# Shaping a minibinder against ribosomal RNA small subunit methyltransferase G

The binder covered a largely helical surface of a bacterial enzyme, ribosomal RNA small subunit methyltransferase G. One stretch of this surface displayed aromatic side chains among lysines, while another carried arginines alongside small and polar residues. The structures and binding outcomes described here were computational estimates, and none was measured.

Target sequence: MTDPLSNPLFQRYLELLLKWNKTYNLTSITEPQAIRRKHFEDSLAPLKCLPKPCRLLDVGCGAGFPGIPLKIARTDLEVVLLDSIRKKVAFCQSAIRELSLENIQAVQGRAEETKLAKDLGSFDVIITRATVSINQFLEIAQHFAKENSLAISMKGPNWRKEGHAHEIGFWGTPEIVEYQLGGENKNNALLIFKNKNSPL

Starting minibinder, 84 residues: MKVIFKFGGEVIKILPLDSFLDFVMFVMSEEKKGNPDAKEVNKSIKKFLDSDDDDDVDDDGNWVLKVLDEEAFEKMIKKFLASQ

Structure prediction before any mutation:
């Protein structure tokens, strides 16, 4: 099994991101190896958690993290990238085209608006790396969920200080998966929520 | 989806989304080379892309971009189309 980060599409994605970022300030991290570690590598952390088949919603996708790296690594994913910020959506649309990615789309919208869930339908995985609170994310994710959906919140090392990870509404107490990026001493975390009434 | 360019409330150009994205890349490249018309057009594009104004989307879901400098825009769109 080859390292997903060796896929040449990541170099192409990096070049496109750097080009856009000079004008549009899509991300504060501009050093290429830092981008590869803090954006690309970090985005792949949930890869083992994704079912097969998988329709994935990336809430607050920004410049496509984690959705585009996950799609590069798992070409069978159906991906919807959602962000309210037009420049993020425009960049993601350009990246999808430039990388020739199929079965992936970028949509401008406010994730909390319930009409959007009617338009987009439900997902097997709802994931975020955005700074929204866990409680707000879970309320949003519920609108897009079906019985066996996963809601995944990707957190940095200070995640315990940001709030409590507990049962809320549809969602049960999370499974916590800690991971470490290469060359870093602190653990990031995935908070993985399932339907509190799920039989499995 | 389309991007509708307006100046003074009038539609002056319509591009399919893919062509708009190519135009954005073209304008960025021309501004890097020092083209003053590209610099002016990029002000319009940045204002549009940095905006979350609901009025910048029409009833059909098309993006509506307000052009700030019609003359610079006309020069850049002409140069872009000739380059395709």
């Amino acid at each position: 099994m080859t390292d997903p980060l060796s896929n040449p599409l990541f170099q192409r994605y990096l070049e496109l991101l750097l080009k856009w970022n000079k004008t549009y300030n899509l991300t504060s991290i501009t050093e290429p190896q830092a981008i590869r570690r803090k954006h690309f590598e970090d985005s792949l952390a949930p890869l083992k958690c994704l079912p097969k088949p998988c329709r994935l919603l990336d809430v607050g996708c920004g410049a496509g993290f984690p959705g585009i790296p996950l799609k590069i690594a798992r070409t069978d994913l159906e991906v919807v990238l959602l962000d309210s910020i037009r420049k993020k959506v425009a960049f993601c649309q350009s990246a999808i085209r430039e990388l020739s990615l199929e079965n992936i789309q970028a949509v401008q919208g406010r994730a909390e608006e319930t009409k959007l869930a009617k338009d987009l339908g439900s997902f097997d995985v709802i994931i975020t790396r955005a700074t929204v609170s866990i409680n707000q994310f879970l309320e949003i994710a519920q609108h897009f969920a079906k019985e066996n959906s996963l809601a995944i919140s990707m957190k940095g090392p200070n995640w315990r200080k940001e709030g409590h990870a507990h049962e809320i509404g549809f969602w049960g107490t999370p499974e916590i998966v800690e991971y470490q990026l290469g060359g870093e001493n602190k653990n990031n975390a995935l908070l993985i929520f399932k339907n509190k009434n799920s039989p499995l | 989806m389309k991007v509708i360019f307006k100046f003074g409330g009038e539609v002056i150009k319509i591009l399919p989304l893919d062509s708009f994205l190519d135009f954005v890349m073209f304008v960025m490249s021309e501004e890097k080379k020092g083209n003053p018309d590209a610099k002016e057009v990029n002000k319009s594009i940045k204002k549009f892309l940095d905006s979350d104004d609901d009025d910048d989307v029409d009833d059909d879901g098309n993006w509506v971009l307000k052009v700030l400098d019609e003359e610079a825009f006309e020069k850049m769109i002409k140069k872009f189309l000739a380059s395709q």

The binder's first helix lay against target Trp20 and Tyr24 and reached across to Ala90, Gln93, Ser94 and Arg97. Its second helix met target Thr23, Tyr24, Arg86 and Lys87, and the following loop and Trp63, on a strand, also touched Arg86. Each variant was made from the best design so far, called the working design, and compared with it.

## Variant 1: Ala82 to Lys

After Ala82 to Lys, the predicted interface was about as stable as before. This position, in the binder's third helix, made no lasting contact with the target as either residue, so the added charge presumably had nothing to act on. The starting sequence remained the working design.

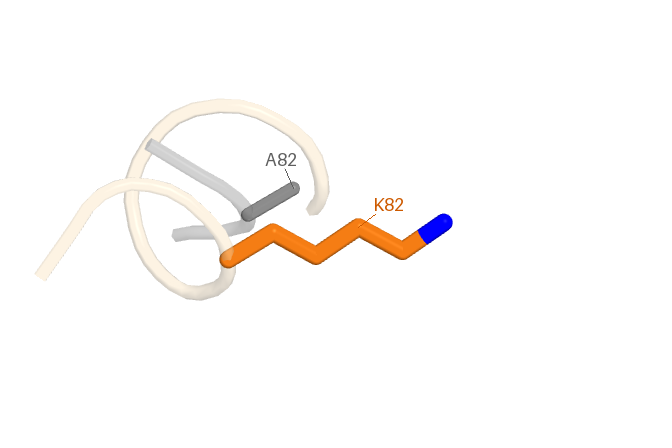
Binder Ala82 to Lys, with the old side chain in gray and the new one in orange; target residues, blue in these close-ups, are too distant to appear here. These views use one predicted model apiece and draw its polar contacts as dashes; the description keeps to bonds found in a majority of the models.

## Variant 2: Leu21 to Tyr and Asn42 to Gln

Leu21 to Tyr with Asn42 to Gln made predicted binding much weaker. In the first helix, leucine had rested against target Ala90, Gln93 and Ser94, whereas tyrosine missed Ser94. In the second helix, glutamine preserved the hydrogen bond from position 42 to target Tyr24 and also reached Thr23.

Elsewhere, binder Leu49 gained contact with target Ala90, but binder Asp18 lost its backbone hydrogen bond to Arg97. The bulky ring may have fitted poorly against the target helix, although either substitution could have been responsible. Neither was kept.

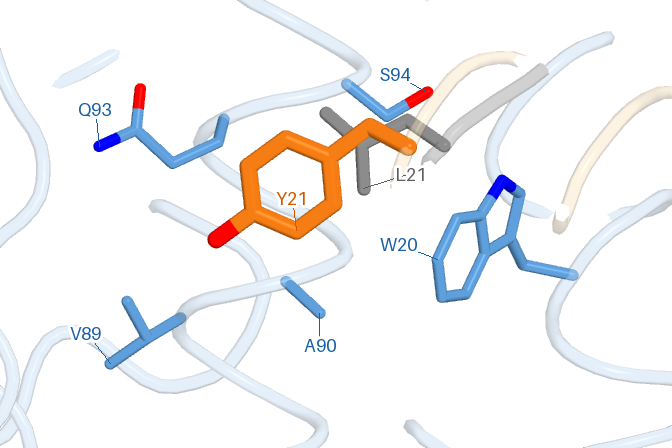
Binder Leu21 to Tyr beside target Trp20, Val89, Ala90, Gln93 and Ser94.

## Variant 3: Leu49 to Glu and Val57 to Arg

With Leu49 to Glu and Val57 to Arg, the binder was predicted to hold the target far more loosely than the working design did. No reliable bound arrangement emerged, so new contacts could not be assigned.

Leu49, in the second helix, had nestled among target Tyr24, Arg86 and Lys87 and shared a backbone hydrogen bond with Lys87. Burying a charge there would probably be costly. Loop residue Val57 had grazed target Arg86, which an arginine might also repel. The pair was discarded.

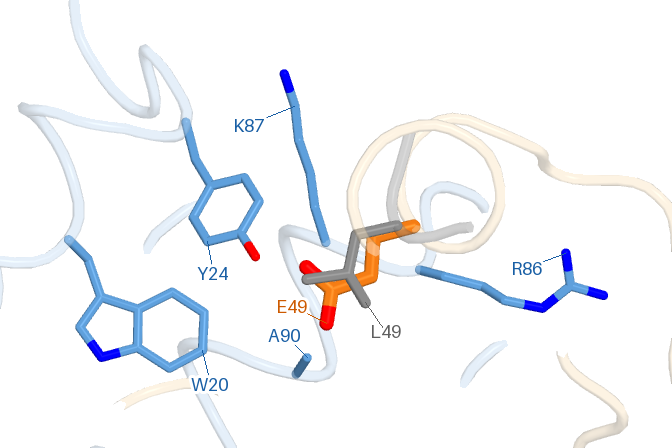
Binder Leu49 to Glu with target Trp20, Tyr24, Arg86, Lys87 and Ala90.

## Variant 4: Lys46 to Phe and Ser51 to Glu

When Lys46 to Phe and Ser51 to Glu were introduced, modelled binding declined. Lys46, in the second helix, had lain against target Thr23 and Tyr24, but phenylalanine touched only Tyr24. Loop position 51 kept its hydrogen bond to target Arg86, which used the backbone and so needed no particular side chain.

Binder Asp56 gained packing against Arg86, while Asp18 lost its hydrogen bond to target Arg97 and Leu21 lost contact with target Ala90. These distant changes suggested a shift in how the binder sat, and the working design was retained.

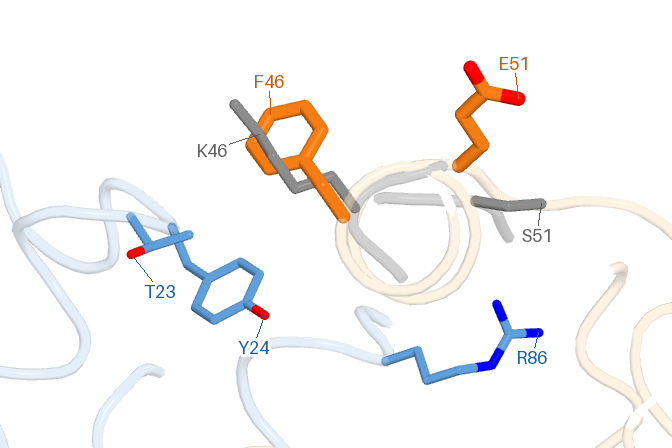
Binder Lys46 to Phe and Ser51 to Glu with target Thr23, Tyr24 and Arg86.

## Variant 5: Ile45 to Asp and Ser51 to Asp

The variant combining Ile45 to Asp and Ser51 to Asp behaved, in the model, as a severely compromised binder. Ile45 had given target Tyr24 a hydrophobic surface on the second helix, and aspartate scarcely reached the ring. Position 51 again kept its backbone bond to target Arg86.

Binder Asn42 also lost its hydrogen bond to Tyr24, and Met25 parted from target Leu16 and Lys19. Disrupted packing around the tyrosine was a likely cause, although a contribution from Asp51 could not be excluded. Both substitutions were dropped.

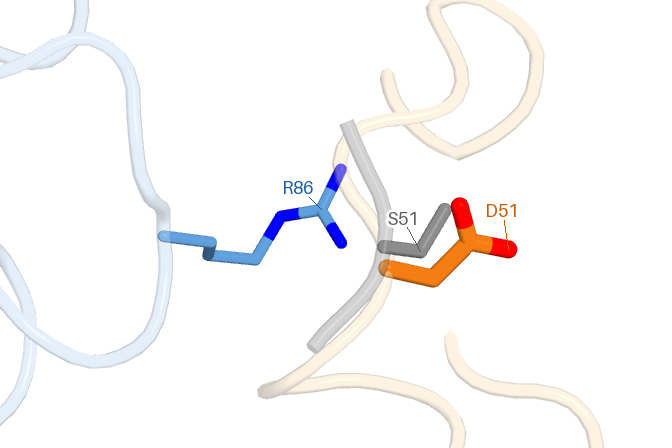
Binder Ser51 to Asp beside target Arg86.

## Variant 6: Phe48 to Trp and Asp52 to Glu

One would expect the variant with Phe48 to Trp and Asp52 to Glu to bind about as tightly as the working design. In the second helix, tryptophan reproduced phenylalanine's packing and backbone hydrogen bond with target Arg86, suggesting room for either ring. Loop position 52 lost a marginal contact with target Arg110. Gains and losses of packing elsewhere appeared to balance, and the working design stood.

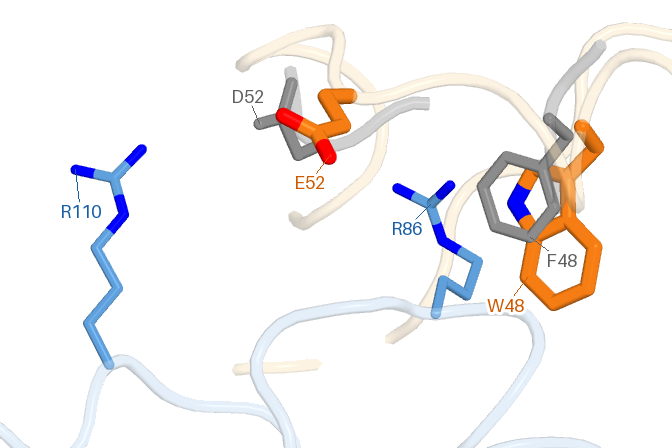
Binder Phe48 to Trp and Asp52 to Glu with target Arg86 and Arg110.

## Variant 7: Asp22 to Phe and Lys46 to Gln

After Asp22 to Phe and Lys46 to Gln, the computed interface was less stable. In the first helix, Asp22 had formed a salt bridge with target Arg97, despite lying near the similarly charged Glu98. Phenylalanine could only lean against the arginine. Gln46 kept contact with target Tyr24 but not Thr23.

Binder Asp18 lost its hydrogen bond to Arg97, and Leu49 no longer packed against target Arg86. The missing salt bridge offered a plausible but unisolated explanation, and the pair was set aside.

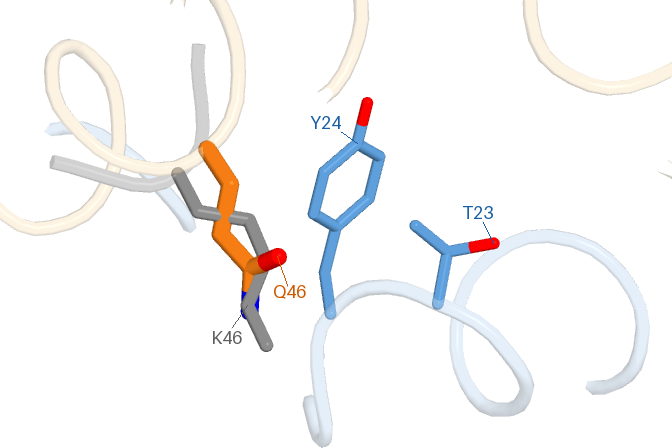
Binder Lys46 to Gln beside target Thr23 and Tyr24.

## Variant 8: Glu31 to Leu and Val57 to Asp

Glu31 to Leu with Val57 to Asp made predicted binding stronger. Glu31, in the first helix, had lacked a steady partner, and leucine only brushed target Thr23. In the loop, Asp57 turned valine's glancing contact with target Arg86 into a salt bridge.

This replaced the bridge from binder Asp56, so the benefit may have come from a better placed negative charge, though Leu31 could have contributed. Binder Trp63 also gained contact with target Val89, Asp22 was no longer close to target Glu98, and Leu49 lost its packing against Arg86. Both substitutions entered the working design.

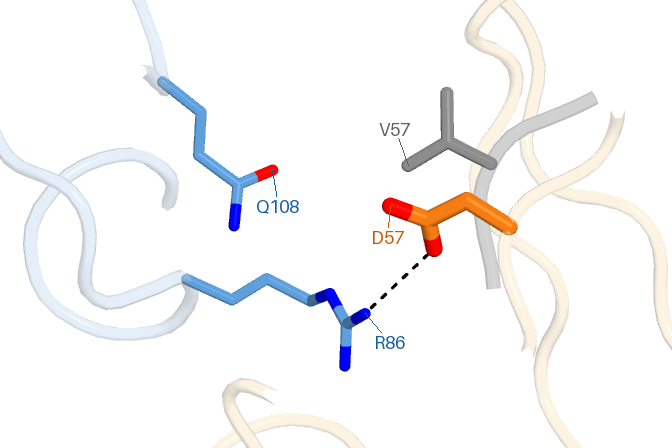
Binder Val57 to Asp with target Arg86 and Gln108.

## Variant 9: Lys32 to Asp

With Lys32 to Asp, the binder was predicted to hold the target more tightly than the working design did. Lys32, in the first helix, had placed a positive charge near target Lys22. Aspartate converted that repulsion into a salt bridge, the likeliest reason for the gain.

Binder Asn42 also packed against target Tyr24 and Asp52 against target Ile85, although Asp22 again approached target Glu98. As the only substitution, Asp32 could be credited with the improvement, and it was carried forward.

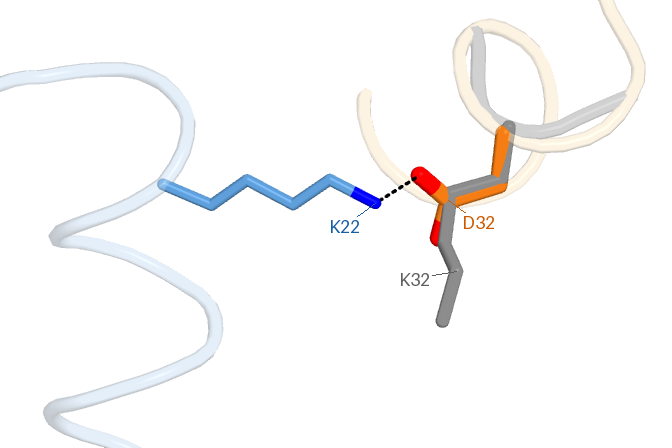
Binder Lys32 to Asp beside target Lys22.

## Variant 10: Lys47 to Ser

When Lys47 to Ser was introduced, modelled binding held steady. Although it belonged to the second helix, position 47 did not engage the target with either side chain. Binder Asp52 lost contacts with target Ile85 and Arg110 at no evident cost. Lysine was retained.

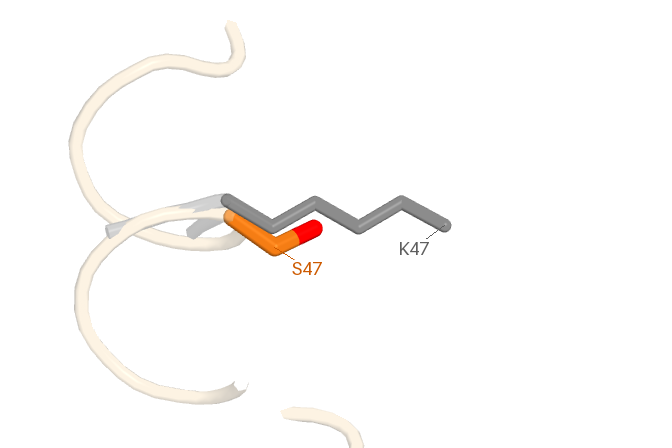
Binder Lys47 to Ser, with no target residue near enough to show.

## Variant 11: Leu31 to Met and Leu49 to Lys

The variant with Leu31 to Met and Leu49 to Lys behaved computationally as a greatly weakened binder, and its placement on the target was uncertain. Leu31 had only skimmed target Thr23, whereas Leu49 had packed against Tyr24 and Lys87.

Variants with either charge at position 49 had now fared very poorly. Each carried a second substitution, but together they suggested that this site needed a hydrophobic side chain. Both leucines stayed.

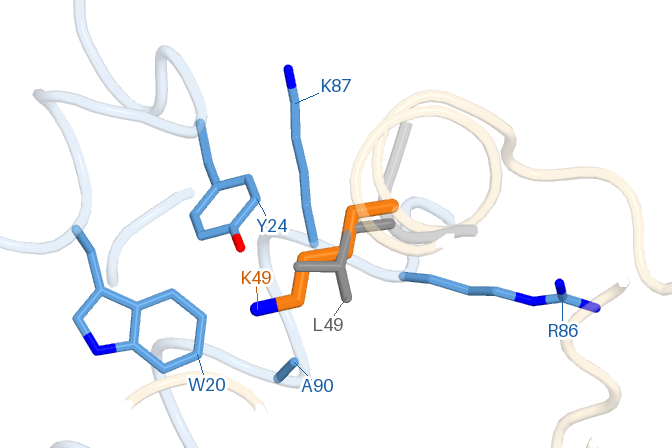
Binder Leu49 to Lys with target Trp20, Tyr24, Arg86, Lys87 and Ala90.

## Variant 12: Leu21 to Ile and Asp53 to Asn

The variant with Leu21 to Ile and Asp53 to Asn would be expected to bind about as tightly as the working design. Isoleucine kept contact with target Gln93 and Ser94 but not Ala90. In the loop, Asn53 made a backbone hydrogen bond to target Arg86, which aspartate had only grazed.

Binder Asp52 gained a salt bridge with target Arg110, while Met28 lost contact with target Lys19. Position 21 seemed to tolerate another aliphatic residue of the same size, but the pair was not adopted.

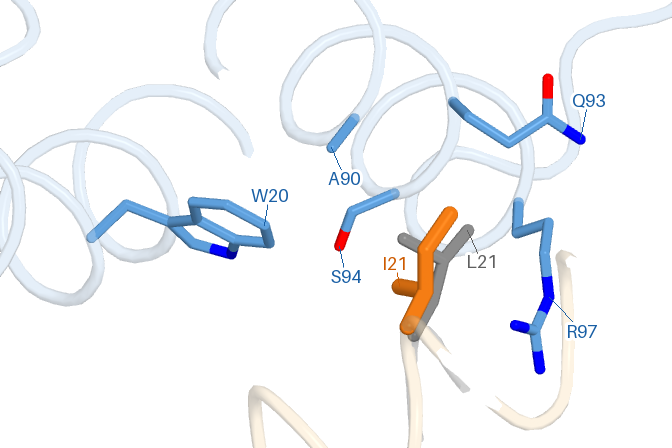
Binder Leu21 to Ile with target Trp20, Ala90, Gln93, Ser94 and Arg97.

## Variant 13: Lys46 to Met

After Lys46 to Met, the predicted interface was about as stable as before. In this working design, Lys46 packed only against target Tyr24, and methionine did the same. The contact therefore seemed to depend on a flexible nonpolar stem rather than on the terminal charge. The working design was unchanged.

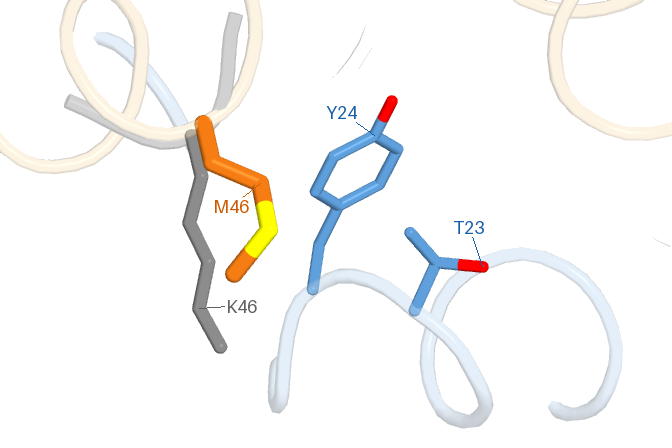
Binder Lys46 to Met beside target Thr23 and Tyr24.

## Variant 14: Asp18 to Gly and Met28 to Leu

Asp18 to Gly with Met28 to Leu strengthened predicted binding. Both lay in the first helix. Glycine gave up the packing and backbone hydrogen bond with target Arg97, showing that these were dispensable here. Leucine kept methionine's contacts with target Lys19, Trp20, Thr23 and Tyr24.

Binder Ser29 gained a hydrogen bond to Lys19, and Asp52 lost one to target Arg110. The less flexible leucine may have seated the helix better, but the contacts did not clearly explain the gain or assign it to either substitution. Both were carried forward.

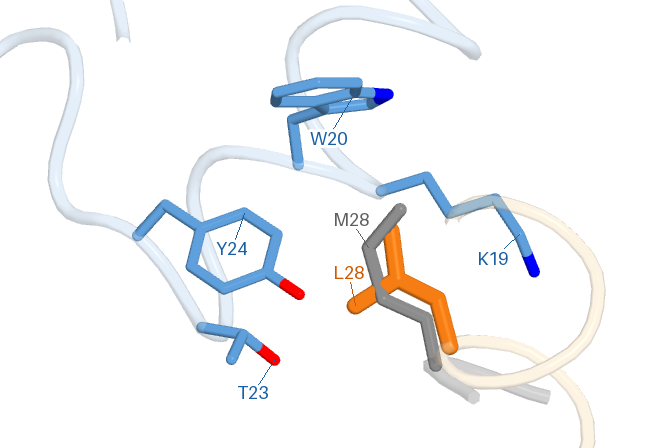
Binder Met28 to Leu with target Lys19, Trp20, Thr23 and Tyr24.

## Variant 15: Asp53 to His

With Asp53 to His, the binder was predicted to hold the target about as tightly as the working design did. Both residues made only marginal contact with target Arg86, suggesting that the charge at this loop position mattered little. Aspartate was kept.

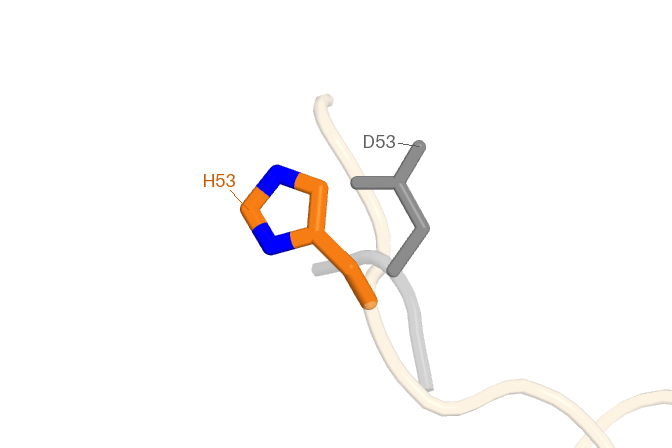
Binder Asp53 to His, with no target residue within the view.

## The resulting design and its target

Variant 14 was the best design overall. It carried Asp18 to Gly, Met28 to Leu, Glu31 to Leu, Lys32 to Asp and Val57 to Asp. Its interface was modelled with confidence, and its predicted binding was far better than that of the starting design.

Final sequence: MKVIFKFGGEVIKILPLGSFLDFVMFVLSELDKGNPDAKEVNKSIKKFLDSDDDDDDDDDGNWVLKVLDEEAFEKMIKKFLASQ

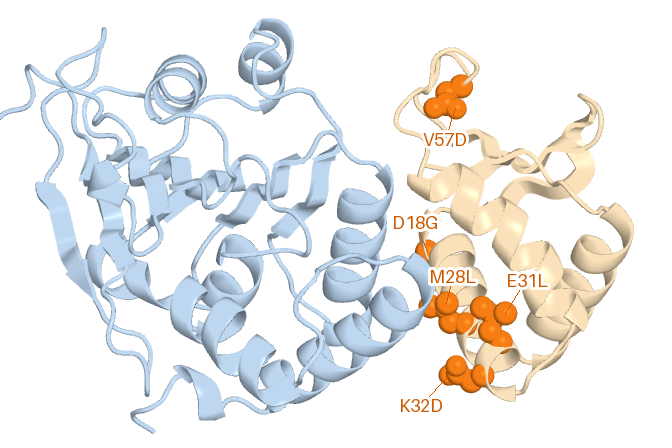
The final complex, with the target in pale blue, the binder in pale orange and the side chains that differ from the start as orange spheres.

The predictions favored hydrophobic cover for target Trp20 and Tyr24, supplied by binder Val24, Met25, Leu28, Ile45 and Leu49, with Asn42 hydrogen bonding to the tyrosine. They also favored a medium-sized aliphatic residue at binder position 21, a flexible chain at 46, and aromatic residues at 48 and 63 against target Arg86.

Around this core, the preferred design set acidic side chains against the target's positive charges: binder Asp32 with Lys19 and Lys22, Asp22 with Arg97, Asp50 with Lys87, and Asp57 with Arg86. Backbone hydrogen bonds from binder positions 48, 49 and 51 further secured target Arg86 and Lys87, while changes at 47, 53 and 82 offered little.

The predictions argued most directly against a positive charge facing target Lys22. On the less certain evidence of paired substitutions, they also disfavored a large ring at binder position 21, loss of the acid at 22, and charged side chains at the hydrophobic positions 45 and 49.